The target is a putative quinol monooxygenase from Plasticicumulans sp., and the sequence used here may be one domain of the protein. The site of interest is a mostly helical surface, rich in alanine, with a short stretch of loop at its edge.

Target sequence: MLTVIARIEARPEFAACLKQAMLALLAPTRAEPGCLAYELLESSDDPALIFFHERWADRDALEAHWQSAHLLAYRDATKGWIDRRELTVLRPVEP

The starting binder is a nanobody (VHH): QVQLQESGGGLVQTGGSLRLSCKASGRTFNLVTMAWSRQAPGKQREFVASIDVSDGTTYYSGSVKGRFTVSRDNAKETVYLQMNDLKPEDSAVYYCAAIELDPGGTVLKLYRYWGRGTQVTVSS

Folding the sequences together gives this model.
């Protein structure tokens, strides 16, 4: 099981547009094999700071997601709307 | 198409205030954002402030945050920029902008419209 945190700093002019495009990702991503959770979150203090919080069954599911038509189309459409993107892939720390 | 008409520019002294207006007309029902940008002579156009048409969320550049307030009258399709504590570096042509998302087919299309601009001059 993998957790992914994607931190996105929107260009403020495009933040509303970006959130609309991000919302459109939710349904097709949640339907992917191995998607356990897919949440869109924004900072309570800075609405241009937006996060995806994701859980994937395994690395194969996550890599299939990175090749999905809906994600690739999203990245192409929003290419100029984002100042910075940081992605962190995490696994649980076991006791 | 969307047409934008700015008004409210002028000459003001340092520390003063101005309120800009921008009326949107035409096919406005797909607008997502209304925004203000500015351009001083010899400089690139820079973002000032914007407002999300659907929920009223506002965004500001760091240089104007706390001094400027963007707002929108949904019924009149008008966006305002209240500018307080004006400084000489705020002098510029202020442009209204609008952003439309067309969800056509499988590809999002973004259309951006610009007004003609209104001059703001802050004297020292």

Numbering runs sequentially along each chain and follows no antibody scheme. All structures and effects of substitutions are computed predictions, not measurements.

In the starting model, the binder's CDR3 lays Ile99, Leu101, Leu110 and Arg112 over a hydrophobic patch formed by target Phe14, Cys17 and Trp81, while Leu108 meets target Ala21. CDR1 Val32 rests on target Ala16 and Cys17, and framework Phe47 on target Pro12 and Glu13. CDR2 contributes Asp52, Thr57 and Tyr59. This design is the first lead.

The first variant changes aspartate 52 to glutamate, isoleucine 99 to valine and leucine 101 to isoleucine. Here is the call: predicted binding is sharply down. In the lead, Asp52 touches target Ala16, Ile99 touches target Phe14 and Cys17, and Leu101 spans target Cys17, Gln20 and Trp81. The substitutions are conservative, yet together they leave no reliable binding pose, and none can be blamed individually.

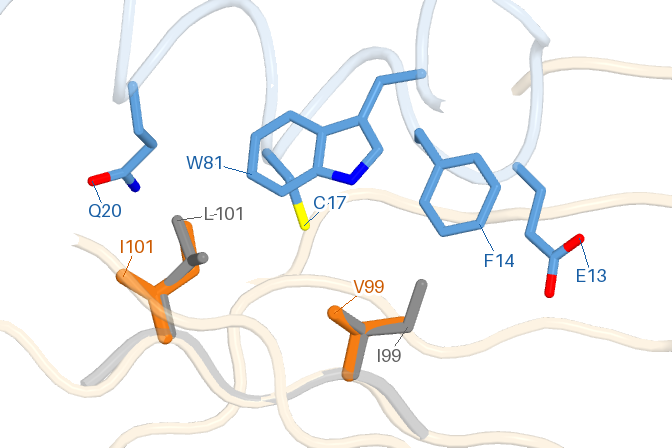
Leucine 101 to isoleucine and isoleucine 99 to valine are overlaid on the lead's pose, with old side chains gray, new ones orange, and target residues including Phe14, Cys17 and Trp81 blue. Throughout, dashed lines are the polar contacts of just the one model drawn; the text counts only contacts that most of the models share.

For serine 50 to methionine, isoleucine 99 to leucine and arginine 112 to lysine, the prediction is much worse. Ser50, in CDR2, only grazes target Pro12 and Glu13, while Ile99 and Arg112 share target Phe14. The variant cannot be placed with confidence, so its contacts offer no explanation.

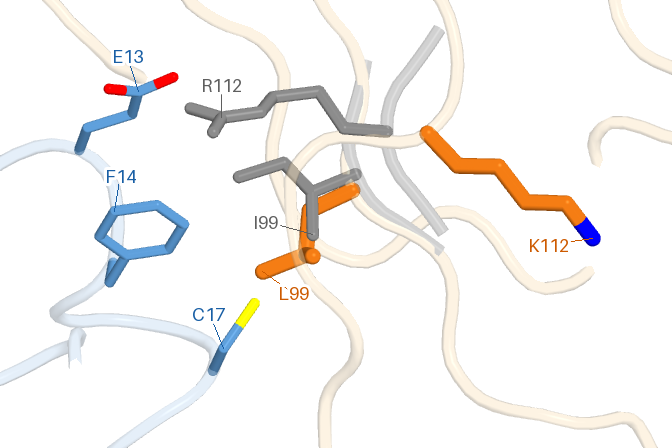
Isoleucine 99 to leucine and arginine 112 to lysine are overlaid on the lead's pose beside target Glu13, Phe14 and Cys17.

If the binder takes on serine 50 to proline alone, its engagement will likely be severely impaired. No dependable pose remains. Serine makes little contact, so the cost may lie in the binder's own structure, since proline restricts the backbone and removes a hydrogen-bond donor.

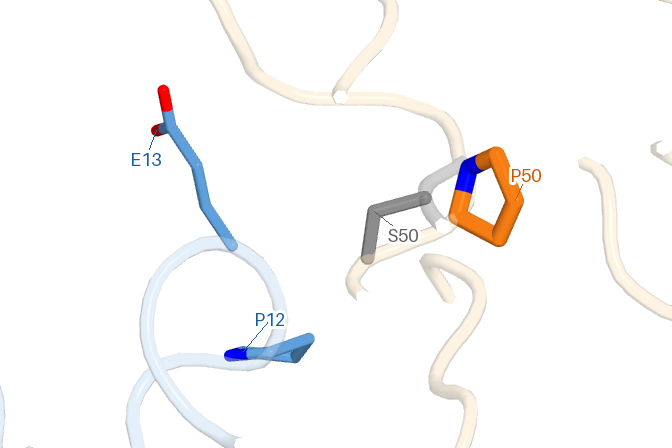
Serine 50 to proline is overlaid on the lead's pose near target Pro12 and Glu13.

With threonine 57 to isoleucine, predicted binding is far down. Thr57 lies against Pro47 in the target's loop, and the variant has no trustworthy placement. Both side chains are beta-branched, which suggests that threonine's hydroxyl or smaller size matters.

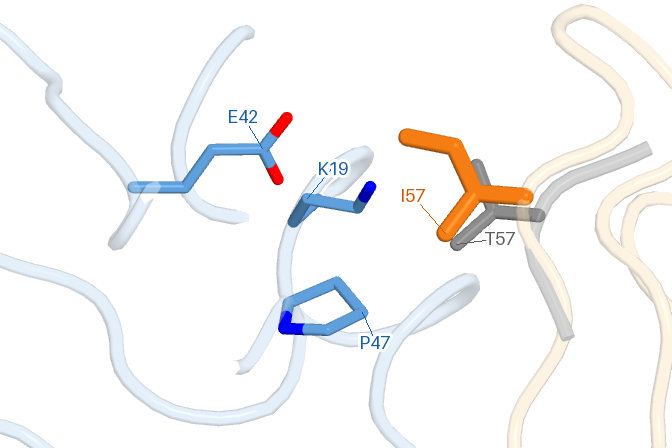
Threonine 57 to isoleucine is shown with target Lys19, Glu42 and Pro47.

For leucine 108 to phenylalanine, the computed call is better. Leucine rests on target Ala21, and the ring reaches Ala24 as well, although binder Ile99 loses its contact with target Cys17. Alanines leave a helix face shallow and nonpolar, which plausibly suits a broad ring. This variant becomes the current lead.

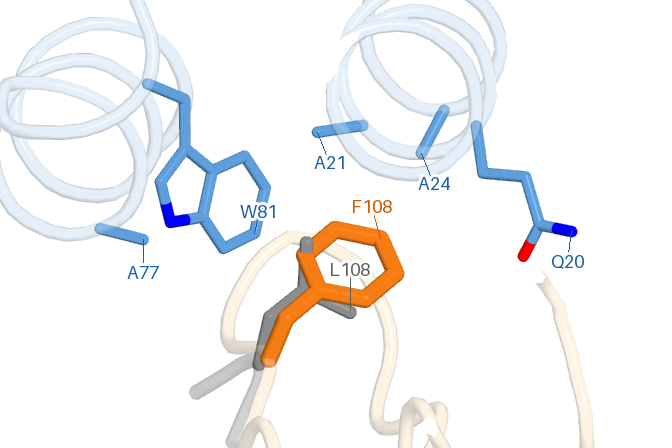
Leucine 108 to phenylalanine is shown with target Ala21, Ala24, Ala77 and Trp81.

Changing isoleucine 99 to phenylalanine will likely enhance engagement. Isoleucine now sits only on target Phe14, whereas phenylalanine covers Glu13, Phe14 and Cys17. The ring probably fills this hydrophobic patch more fully. The current lead now carries Phe99 and Phe108.

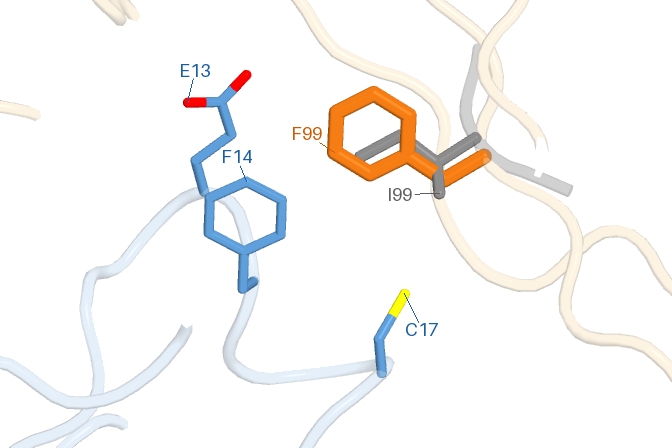
Isoleucine 99 to phenylalanine is shown with target Glu13, Phe14 and Cys17.

Here is the call for valine 32 to leucine, threonine 33 to serine and arginine 112 to glutamate: modelled binding is steeply down. In CDR1, Val32 presses on target Ala16 and Cys17, and Thr33 skims the same area. Arg112 now only brushes target Phe14. No convincing pose emerges, and the reshaping of CDR1 cannot be separated from the charge reversal in CDR3.

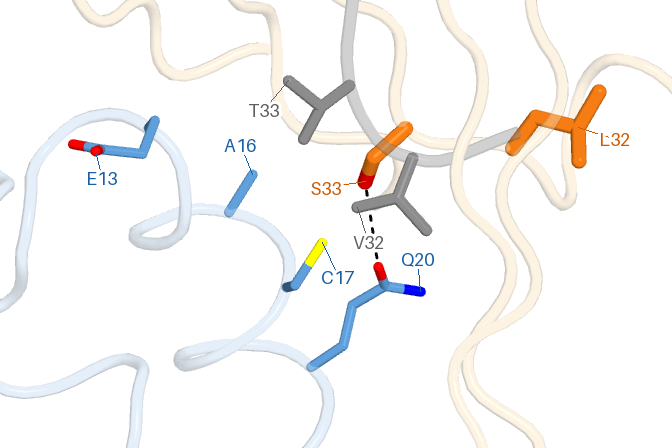
Valine 32 to leucine and threonine 33 to serine are shown with target Glu13, Ala16, Cys17 and Gln20.

Serine 50 to aspartate is predicted to be far worse. Serine's light touch on target Pro12 and Glu13 gives way to an uncertain pose. A carboxylate here could repel that glutamate or be costly to bury. Even a position with little contact can be hard to change.

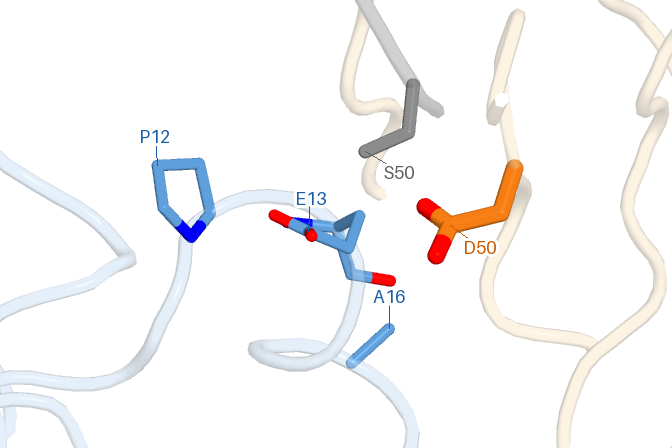
Serine 50 to aspartate is shown with target Pro12, Glu13 and Ala16.

If the binder takes on phenylalanine 99 to tryptophan, expect engagement to be greatly impaired. The larger ring keeps target Phe14 and Cys17 but loses Glu13, while binder Leu110 gains target Cys17. Aromatic character alone seems insufficient, and the indole may fit the space poorly.

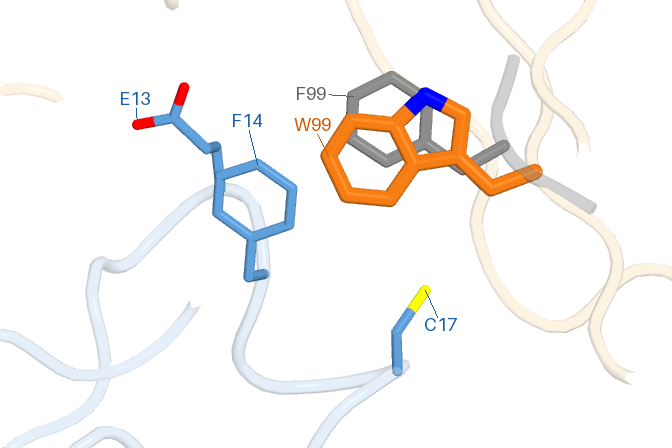
Phenylalanine 99 to tryptophan is shown with target Glu13, Phe14 and Cys17.

With serine 54 to lysine in CDR2, predicted binding is about flat. Serine has no consistent partner, lysine just reaches target Gln20, and binder Asp55 gains a salt bridge to target Lys19. Exposed ion pairs compete with water, which may be why this one brings no clear benefit. The lead keeps Ser54.

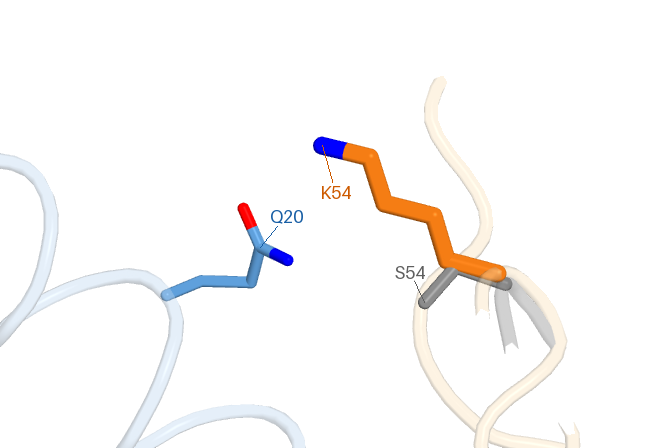
Serine 54 to lysine is shown with target Gln20.

For threonine 58 to arginine, also in CDR2, the computed call is no real difference. Either residue makes only glancing contact with target Pro47, so the added length and charge apparently find no partner. The substitution is not kept.

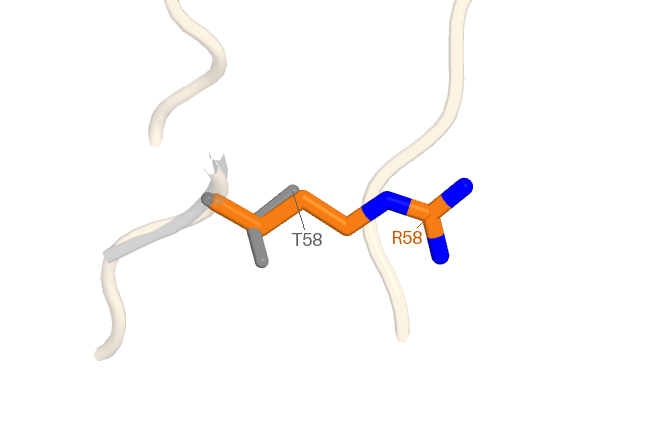
Threonine 58 to arginine is shown, with no target residue near enough to draw.

Combining aspartate 55 to tryptophan, tyrosine 59 to phenylalanine and phenylalanine 99 to glutamate will likely impair engagement severely. In the lead, Asp55 grazes target Lys19, and Tyr59 hydrogen-bonds to that lysine while nestling among target Pro12, Ala15, Pro47 and Ala48. The variant has no reliable pose. Losing the tyrosine hydroxyl, adding bulk at 55 or placing a negative charge beside target Glu13 could each contribute.

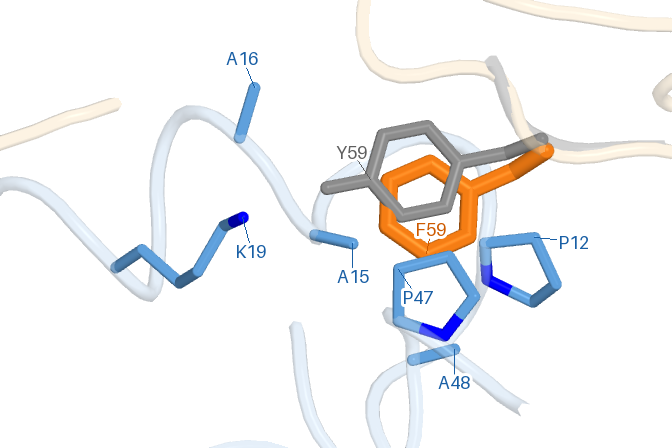
Tyrosine 59 to phenylalanine is overlaid on the lead's pose among target Pro12, Ala15, Lys19, Pro47 and Ala48.

Here is the call for phenylalanine 99 to threonine: expected binding is sharply down. The model no longer places the binder confidently. A short, partly polar side chain probably cannot replace the ring's coverage of target Glu13, Phe14 and Cys17.

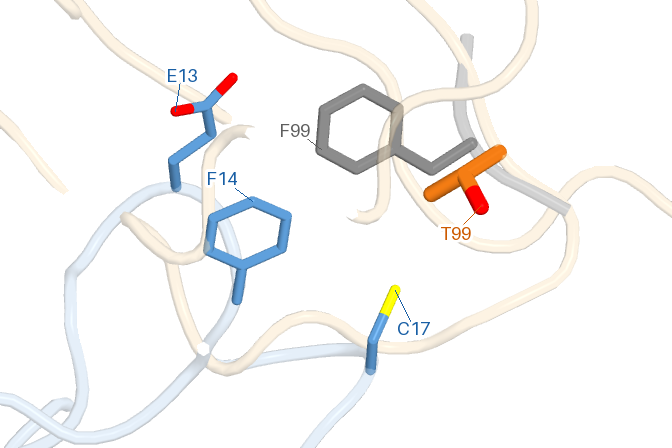
Phenylalanine 99 to threonine is overlaid on the lead's pose beside target Glu13, Phe14 and Cys17.

For leucine 31 to valine, aspartate 102 to arginine and proline 103 to isoleucine, the prediction is better. Positions 31 in CDR1 and 102 in CDR3 make no lasting contact before or after. Ile103, unlike the proline, settles on target Ala24. Binder Phe108 trades target Ala24 for Ala73, and binder Thr106 gains target Ala69 and Ala73. Removing proline may let CDR3 spread across these alanines, but no variant isolates that effect. All three substitutions pass into the current lead.

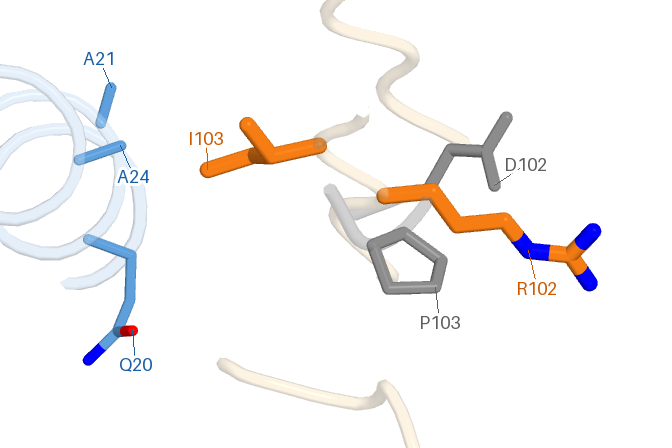
Proline 103 to isoleucine and aspartate 102 to arginine are shown with target Gln20, Ala21 and Ala24.

If the binder takes on valine 32 to tyrosine, threonine 106 to valine and phenylalanine 108 to tryptophan, engagement will likely be much weaker. Tyr32 keeps the lead's contact with target Gln20 but loses Ala16 and Cys17. Val106 exchanges target Ala73 for His70, and Trp108 exchanges it for Ala24. Binder Asp55 gains a salt bridge to target Lys19, and binder Leu110 reaches target Cys17, but these do not compensate. The larger rings may disturb the fit, though the blame cannot be divided.

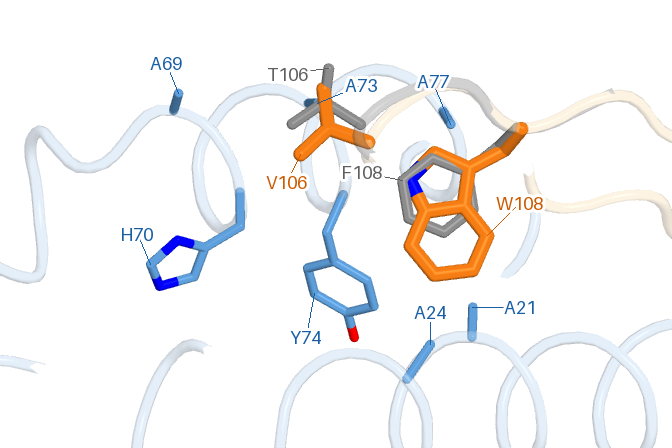
Phenylalanine 108 to tryptophan and threonine 106 to valine are shown with target Ala21, Ala24, Ala69, His70, Ala73, Tyr74 and Ala77.

With phenylalanine 108 to proline, predicted binding is down. The lead's ring bridges target Ala21, Ala73, Tyr74 and Ala77, whereas proline holds only Ala21 and Ala77. Binder Thr106 also leaves target Ala69 and Ala73, although binder Leu101 gains target Gln20. The ring appears to help seat the surrounding loop.

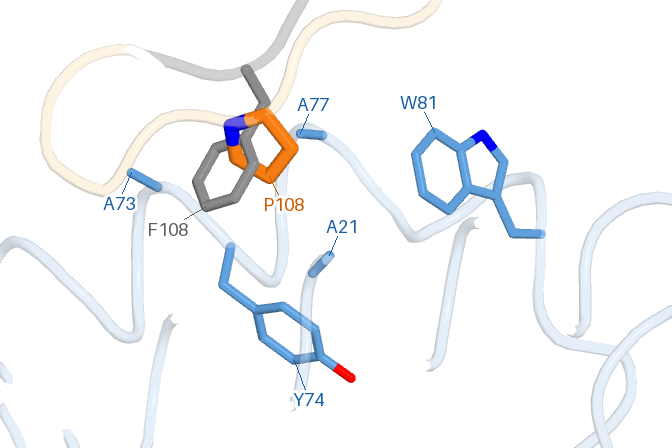
Phenylalanine 108 to proline is shown with target Ala21, Ala73, Tyr74, Ala77 and Trp81.

For phenylalanine 99 to tryptophan, threonine 106 to tyrosine and phenylalanine 108 to isoleucine, the computed call is worse. Here Trp99 retains target Glu13, Phe14 and Cys17. Tyr106 swaps target Ala73 for His70, and Ile108 keeps target Tyr74 and Ala77 but loses Ala21 and Ala73. Reduced coverage of the alanines may contribute, as may Trp99, which fares poorly on its own.

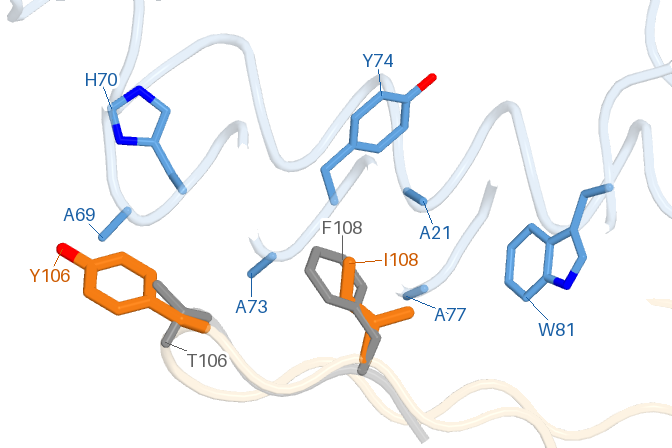
Phenylalanine 108 to isoleucine and threonine 106 to tyrosine are shown with target Ala21, Ala69, His70, Ala73, Tyr74 and Ala77.

The best design overall combines leucine 31 to valine, isoleucine 99 to phenylalanine, aspartate 102 to arginine, proline 103 to isoleucine and leucine 108 to phenylalanine. It is predicted to bind far better than the starting nanobody, and its interface is modelled with confidence.

Final sequence: QVQLQESGGGLVQTGGSLRLSCKASGRTFNVVTMAWSRQAPGKQREFVASIDVSDGTTYYSGSVKGRFTVSRDNAKETVYLQMNDLKPEDSAVYYCAAFELRIGGTVFKLYRYWGRGTQVTVSS

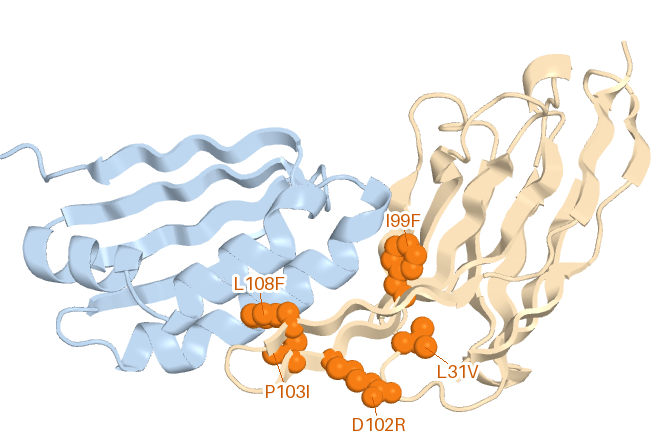
The final complex is shown with the target pale blue, the binder pale orange and the side chains that differ from the start as orange spheres.

Against this target, the predictions favor a CDR3 that covers the helices with well-fitted hydrophobic side chains. The clearest preferences are phenylalanine at 99, against target Glu13, Phe14 and Cys17, and phenylalanine at 108, across target Ala21, Ala73, Tyr74 and Ala77. Binder Leu101 and Leu110 cover target Trp81. Binder Ile103 and Thr106 extend the interface over the target's alanines, though the support for them comes only from combined substitutions.

Outside CDR3, the favored binder keeps compact residues at Val32, Ser50, Asp52 and Thr57, along with the ring of Phe47 and the hydrogen bond from Tyr59 to target Lys19. The predictions argue against tryptophan or threonine at binder position 99, proline at 108, proline or aspartate at 50, and isoleucine at 57. Adding a positive charge at 54 or 58 brings no clear predicted gain.